# Fitting a nanobody to a DUF1311 protein

The surface this nanobody covers is mostly helical, with nonpolar patches set among lysines and glutamines. It belongs to a DUF1311 domain-containing protein from an unclassified Mesorhizobium.

Target sequence: MKRFLLATLVGLMIFTADARAAVDPRYKAEQSALIKCNQLWSAKLSVQRGDPYSLASKAQQLCAGQEAAYERAMRPILYYKEVADRHMRKIRAFQLKSNAAMIVKVRALMTKRKR

Starting nanobody: QVQLQESGGGLVQAGGSLRLSCAASGRISNIVFVGWYRQAPGKEREFVATIHPEGSTNYADSVKGRFTISRDNAKNTVYLQMNSLKPEDTAVYYCAALDLRFTDSFGYTGKVYMYWGQGTQVTVSS

The predicted pose of the binder on its target:
Amino acid sequence: MKRFLLATLVGLMIFTADARAAVDPRYKAEQSALIKCNQLWSAKLSVQRGDPYSLASKAQQLCAGQEAAYERAMRPILYYKEVADRHMRKIRAFQLKSNAAMIVKVRALMTKRKR
Amino acid sequence: QVQLQESGGGLVQAGGSLRLSCAASGRISNIVFVGWYRQAPGKEREFVATIHPEGSTNYADSVKGRFTISRDNAKNTVYLQMNSLKPEDTAVYYCAALDLRFTDSFGYTGKVYMYWGQGTQVTVSS
């Protein structure tokens, strides 16, 4: 019963907090700054030699300040440590994949001949 | 809708210097870097240098210490100063601009487009 009630409350808090975060403007500036930082650095690093995922990770590290600011804005909204930790792991994974995809895409544009 | 016009190419003796210019016009607000690429006859196009809006730069190893990329924001113009030129630097030099349309959503890469100039010939005689 205790575990059932806790799981239900956590589920409700996750849904309610995610819905509030979707409409709450207080974190939007930090989210935009984090996404833009990662996209910009991924584009910048695309000219360097190396594996796209290694460069994607480097771009992510260069945006650690923006990531920390986003995390500071999101943790009060998500409240529970486990929920916030899972959210941050998900965001980091999405950003790594997106950074690598950007690097591959920009490199393809650089190597193609244009008329 | 970005137009790039290179100028400043020509014939120069080995050890000489040359400055290329790339004037940008059109919708330049989304340009996140401008750079130079070169293509010698029978070779693939290769990266030379980039400059970003905040002033950071990247160079190919083959040109580090000899070439300098810079910009004049008032003229929307990027320069490539080429010093200590070698016959191996002989190529058509292209200006390129990366247009990045940022997204606000995780999981998206944004949209990227590359615009190219027409190229300017640089010939380094021995």
């Amino acid at each position: 019963m205790k575990r059932f009630l806790l799981a239900t409350l956590v589920g409700l808090m996750i849904f309610t907090a995610d819905a509030r975060a979707a409409v709450d403007p207080r974190y939007k500036a930090e989210q935009s700054a984090l996404i833009k930082c990662n996209q910009l650095w991924s584009a910048k690093l695309s000219v360097q030699r190396g594996d796209p995922y290694s460069l994607a990770s480097k771009a992510q590290q260069l945006c650690a300040g923006q990531e920390a600011a986003y995390e500071r804005a999101m943790r009060p909204i998500l409240y529970y440590k486990e929920v916030a930790d899972r959210h941050m792991r998900k965001i980091r994974a999405f950003q790594l994949k997106s950074n690598a995809a950007m690097i591959v895409k920009v490199r393809a544009l650089m190597t193609k001949r244009k008329r | 809708q970005v137009q790039l016009q290179e100028s400043g190419g020509g014939l120069v003796q080995a050890g000489g210097s040359l400055r290329l210019s790339c004037a940008a016009s059109g919708r330049i607000s989304n340009i996140v870097f401008v750079g130079w690429y070169r293509q010698a006859p029978g070779k693939e196009r290769e990266f030379v240098a980039t400059i970003h809006p905040e002033g950071s730069t990247n160079y190919a190893d083959s040109v580090k210490g000899r070439f300098t990329i810079s910009r004049d924001n008032a003229k929307n113009t990027v320069y490539l100063q080429m010093n200590s030129l070698k016959p191996e630097d002989t190529a058509v030099y292209y200006c390129a601009a990366l247009d990045l349309r940022f997204t606000d959503s995780f999981g998206y890469t944004g949209k990227v487009y590359m615009y190219w100039g027409q190229g300017t010939q640089v010939t380094v005689s021995s």

Residues are numbered sequentially along each chain, not by an antibody scheme. All structures and effects on binding described here are computed predictions, not laboratory measurements. Each mutant is made from, and compared with, the best design so far, called the current lead.

## F106Y

Q: What does adding a hydroxyl to Phe106, in the binder's CDR3, do?

A: The mutant ranks higher and becomes the current lead. Phe106 lies against target Gln31, Leu34, Ile35, Tyr70 and Ile91, whereas Tyr106 meets target Lys28. The binder shifts, bringing its Val32 against target Ala43 and Lys44 and its Tyr108 against Ile35. Binder Arg45 also leaves the like-charged target Arg113. Other contacts are lost, so the gain may reflect the whole rearrangement.

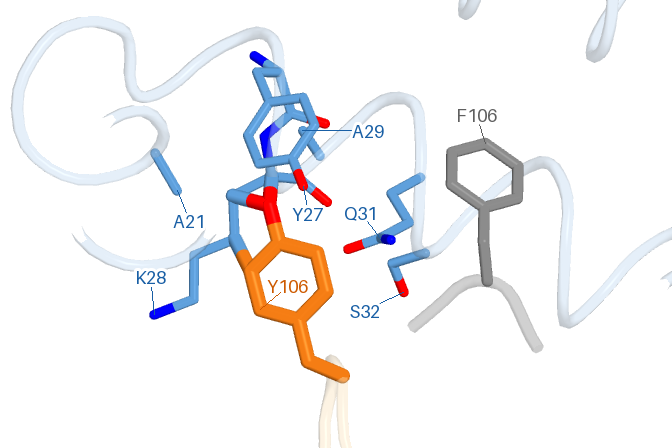
F106Y near target Lys28, Gln31 and Ser32, with the old side chain gray, the new one orange and target residues blue. Here and below, any dashes link polar atoms that lie close in one sampled model; the text goes by what most predictions agree on, which may be fewer bonds.

## L98R

Q: Can arginine replace Leu98 in CDR3?

A: It ranks far lower. Leucine touches target Val106, while the mutant cannot be placed reliably. A charge probably suits this nonpolar spot poorly.

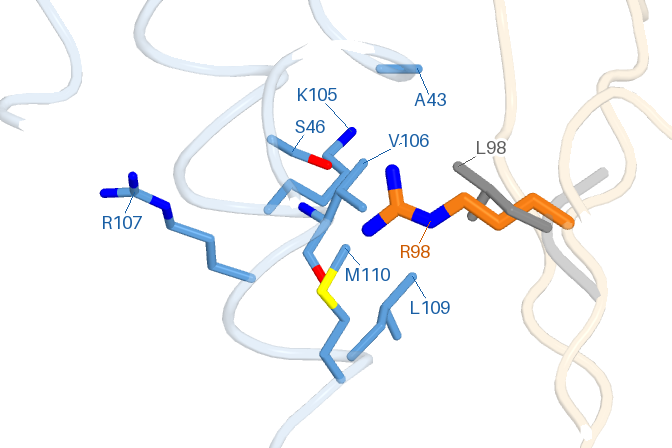
L98R with target Val106, Leu109 and Met110.

## H52Y

Q: How does tyrosine compare with His52 in CDR2?

A: Tyrosine ranks higher and is carried forward. It keeps histidine's contact with target Lys44 and adds a hydrogen bond to that residue's backbone, a plausible source of the gain.

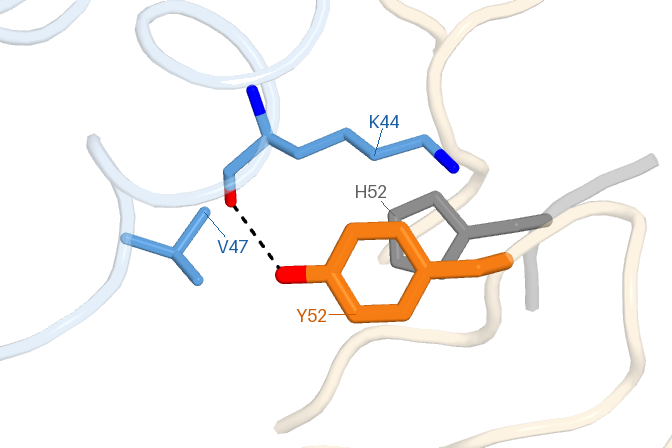
H52Y beside target Lys44 and Val47.

## Y108T

Q: What happens when Tyr108 in CDR3 shrinks to threonine?

A: The ranking hardly moves, and tyrosine stays. Threonine gives up the hydrogen bond and packing with target Gln31 but still touches Ile35, suggesting that the Gln31 contact is dispensable.

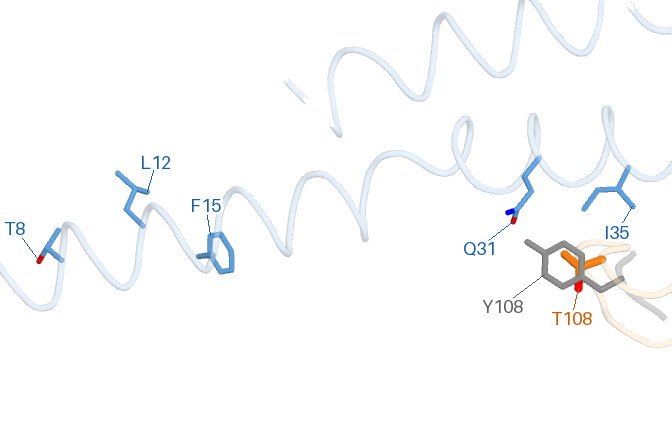
Y108T near target Gln31 and Ile35.

## Y106G

Q: What if glycine removes the side chain of binder Tyr106?

A: The mutant ranks about level and is not kept. Contact with target Lys28 and a backbone hydrogen bond to Ser32 disappear, so the earlier gain may owe more to losing phenylalanine than to acquiring tyrosine.

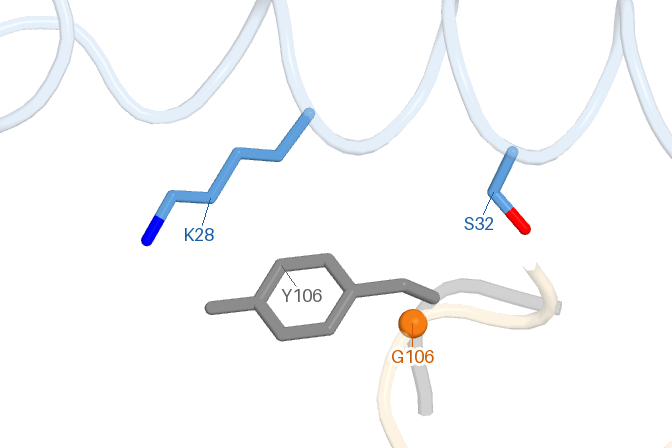
Y106G with target Lys28 and Ser32.

## Y108F

Q: Does the hydroxyl of binder Tyr108 matter?

A: Phenylalanine ranks about the same, leaving the current lead in place. The ring still rests on target Gln31 and Ile35, and the lost hydrogen bond to Gln31 seems to count for little.

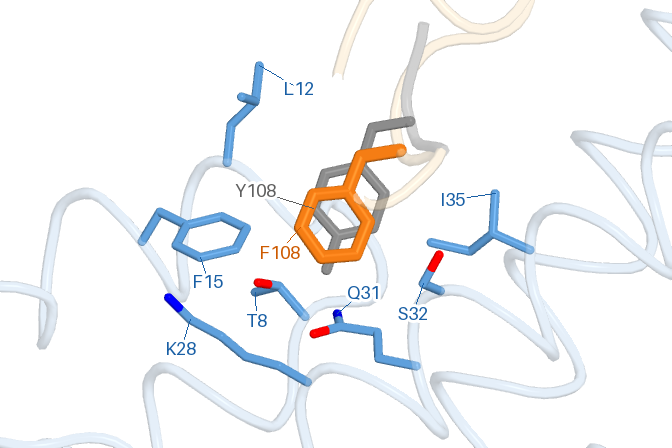
Y108F beside target Gln31 and Ile35.

## V32Y

Q: How does tyrosine fare in place of Val32 in CDR1?

A: This mutant ranks far lower. Valine nestles against target Leu40, Ala43 and Lys44, but with tyrosine no dependable binding arrangement emerges. The ring is probably too large for the space.

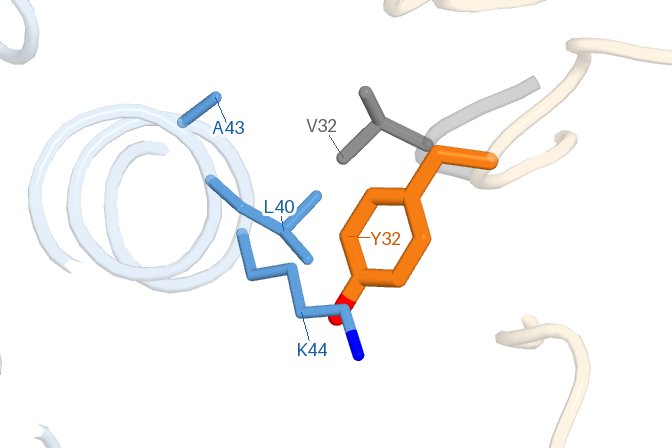
V32Y with target Leu40, Ala43 and Lys44.

## Y106D

Q: What does a negative charge do at binder position 106?

A: The rank is essentially unchanged, and Tyr106 remains. Like glycine, aspartate drops the contacts with target Lys28 and Ser32 and makes no lasting ones, again implying that they are optional.

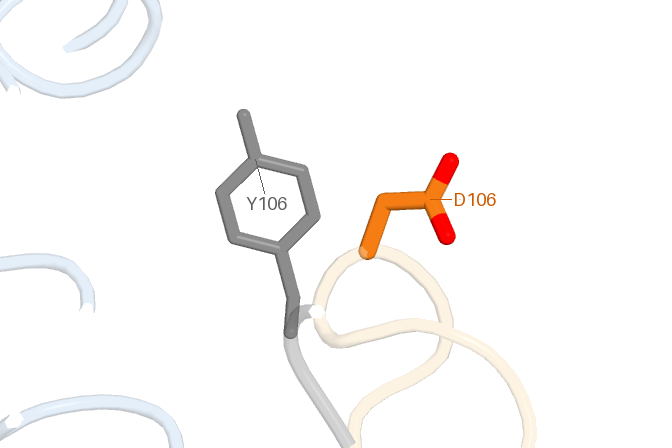
Y106D, with no target residue close enough to draw.

## T50I

Q: What follows from swapping Thr50 in CDR2 for isoleucine?

A: The design ranks lower. Both side chains touch target Val47, and the binder's Gly110 backbone even gains a hydrogen bond to target Gln39. Isoleucine looks a natural partner for valine, and the contacts do not explain the drop.

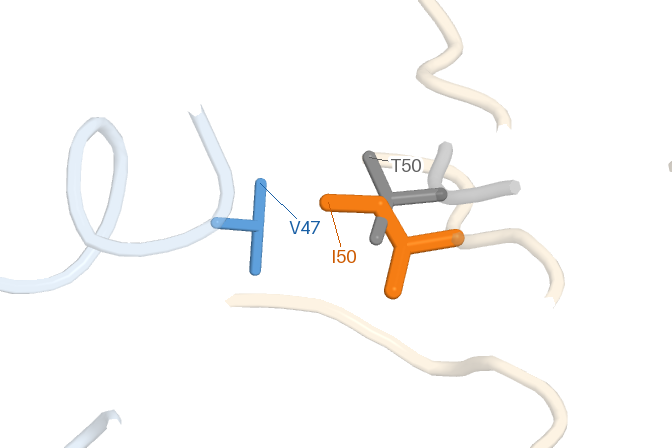
T50I next to target Val47.

## E54Y

Q: Can tyrosine stand in for Glu54 in CDR2?

A: The result ranks far lower. Glutamate forms a salt bridge with target Lys44, while uncharged tyrosine finds no stable partner. That charge pair likely anchors the loop.

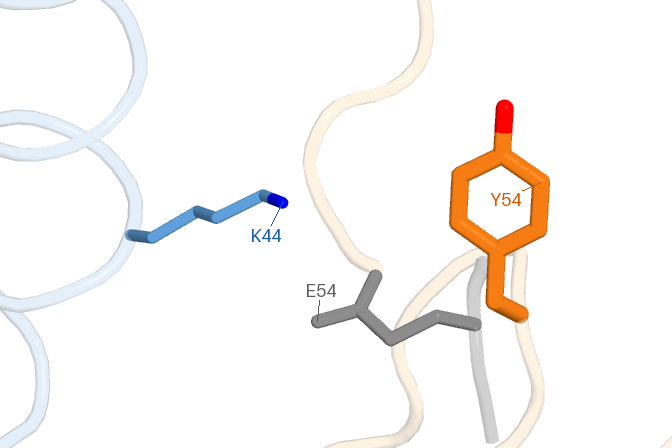
E54Y with target Lys44.

## Y108R

Q: How does arginine do at binder position 108?

A: It roughly ties with the current lead and is set aside. Arginine loses target Gln31 but still leans on Ile35, as every residue tried here does, presumably through its carbon stem.

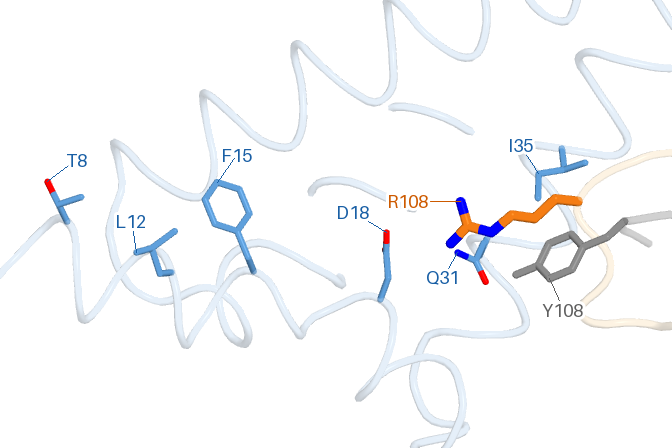
Y108R near target Gln31 and Ile35.

## K111L

Q: What if Lys111 in CDR3 becomes leucine?

A: The mutant ranks lower. Neither residue holds a contact with the target, yet the binder shifts. Its Val32 leaves target Ala43 and Lys44, and its Arg45 loses a hydrogen bond to the backbone of target Lys112. New contacts with target Gln39 and Leu40 apparently do not compensate, and the effect seems indirect.

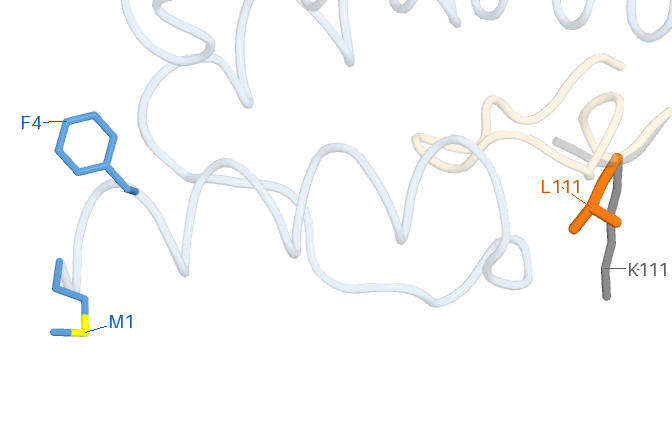
K111L with target Met1 and Phe4.

## T109S

Q: Does trimming Thr109 in CDR3 to serine make a difference?

A: The two designs rank about equally, so threonine stays. Neither residue engages the target consistently in this pose, which may be why the methyl group is not missed.

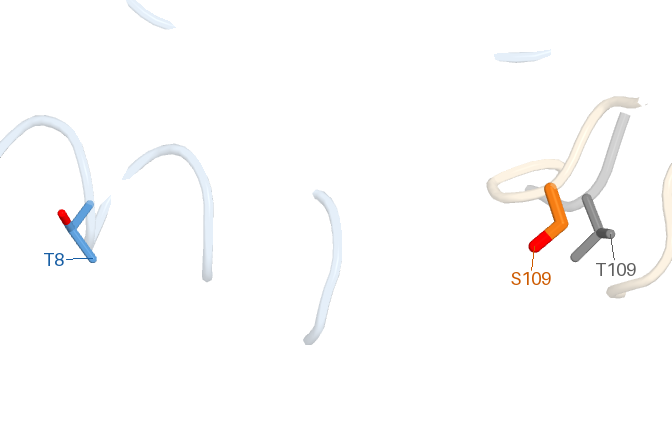
T109S with target Thr8.

## Y52W

Q: What happens when binder Tyr52 grows to tryptophan?

A: Tryptophan ranks far lower. Tyrosine touches target Lys44 and bonds to its backbone, whereas the mutant yields no trustworthy complex. The double ring lacks the hydroxyl and may be too broad for a site that accepts histidine and tyrosine.

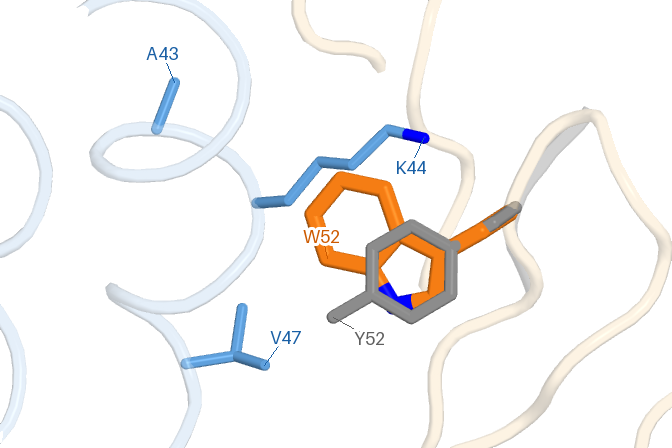
Y52W with target Ala43, Lys44 and Val47.

## D99V

Q: How does valine compare with Asp99 in CDR3?

A: The mutant ranks higher and takes over as the current lead. Neither side chain makes a lasting target contact, so the interface offers no explanation. An effect on loop shape is one possibility.

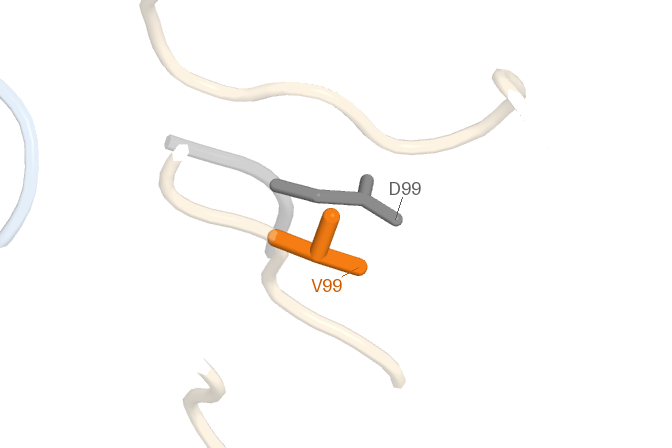
D99V, with no target residue near enough to show.

## F102E

Q: What does glutamate do in place of Phe102 in CDR3?

A: It ranks lower, and phenylalanine is retained. The ring lies against target Lys36 and Gln39. Glutamate keeps Lys36 and adds a salt bridge to it, but loses Gln39. Broad packing seems worth more here than a charge pair.

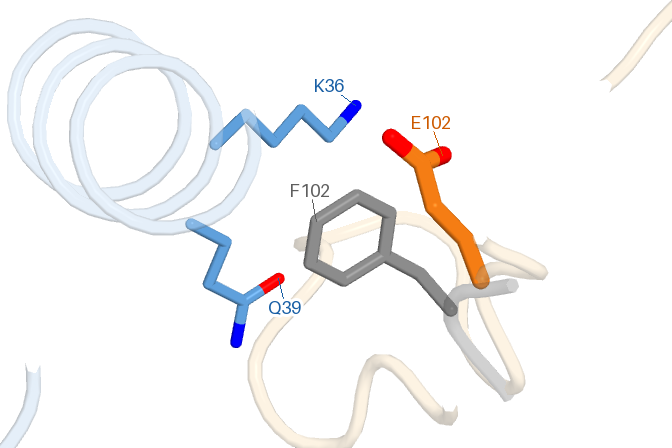
F102E beside target Lys36 and Gln39.

## What this target wants

The best design is F106Y/H52Y/D99V, which ranks far higher than the start and has a confidently predicted interface.

Final sequence: QVQLQESGGGLVQAGGSLRLSCAASGRISNIVFVGWYRQAPGKEREFVATIYPEGSTNYADSVKGRFTISRDNAKNTVYLQMNSLKPEDTAVYYCAALVLRFTDSYGYTGKVYMYWGQGTQVTVSS

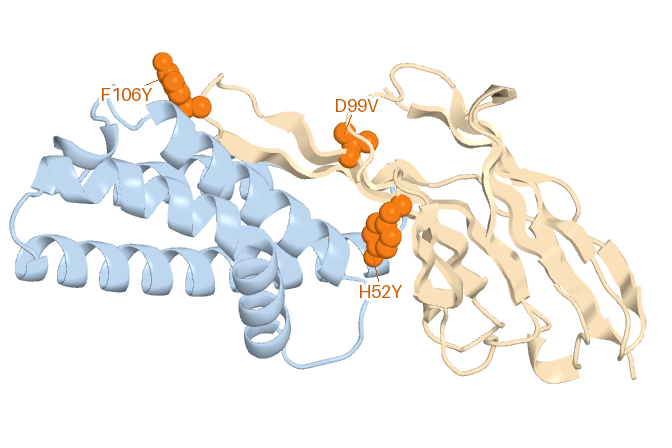
The final complex, with the target pale blue, the binder pale orange and the F106Y/H52Y/D99V side chains as orange spheres.

The predictions favor a close fit around target Lys44: a compact nonpolar residue at binder position 32, tyrosine at 52 to reach the target backbone, and glutamate at 54 to pair with the charge. They also favor binder Leu98 against target Val106, and binder Phe102 across target Lys36 and Gln39. Binder Tyr37, Val112, Met114 and Trp116 cover the nonpolar patch around target Leu109 and Met110, though no mutation tests them.

Binder position 108 accepts varied side chains, and 106 does about equally well with tyrosine, glycine or aspartate once phenylalanine is gone. Binder Val99 and Lys111 are preferred to the alternatives tried, despite making no steady contact.

The changes to avoid in the binder, by these predictions, are added bulk at Val32 or Tyr52, isoleucine at 50, arginine at 98, glutamate at 102, and loss of the Glu54 salt bridge.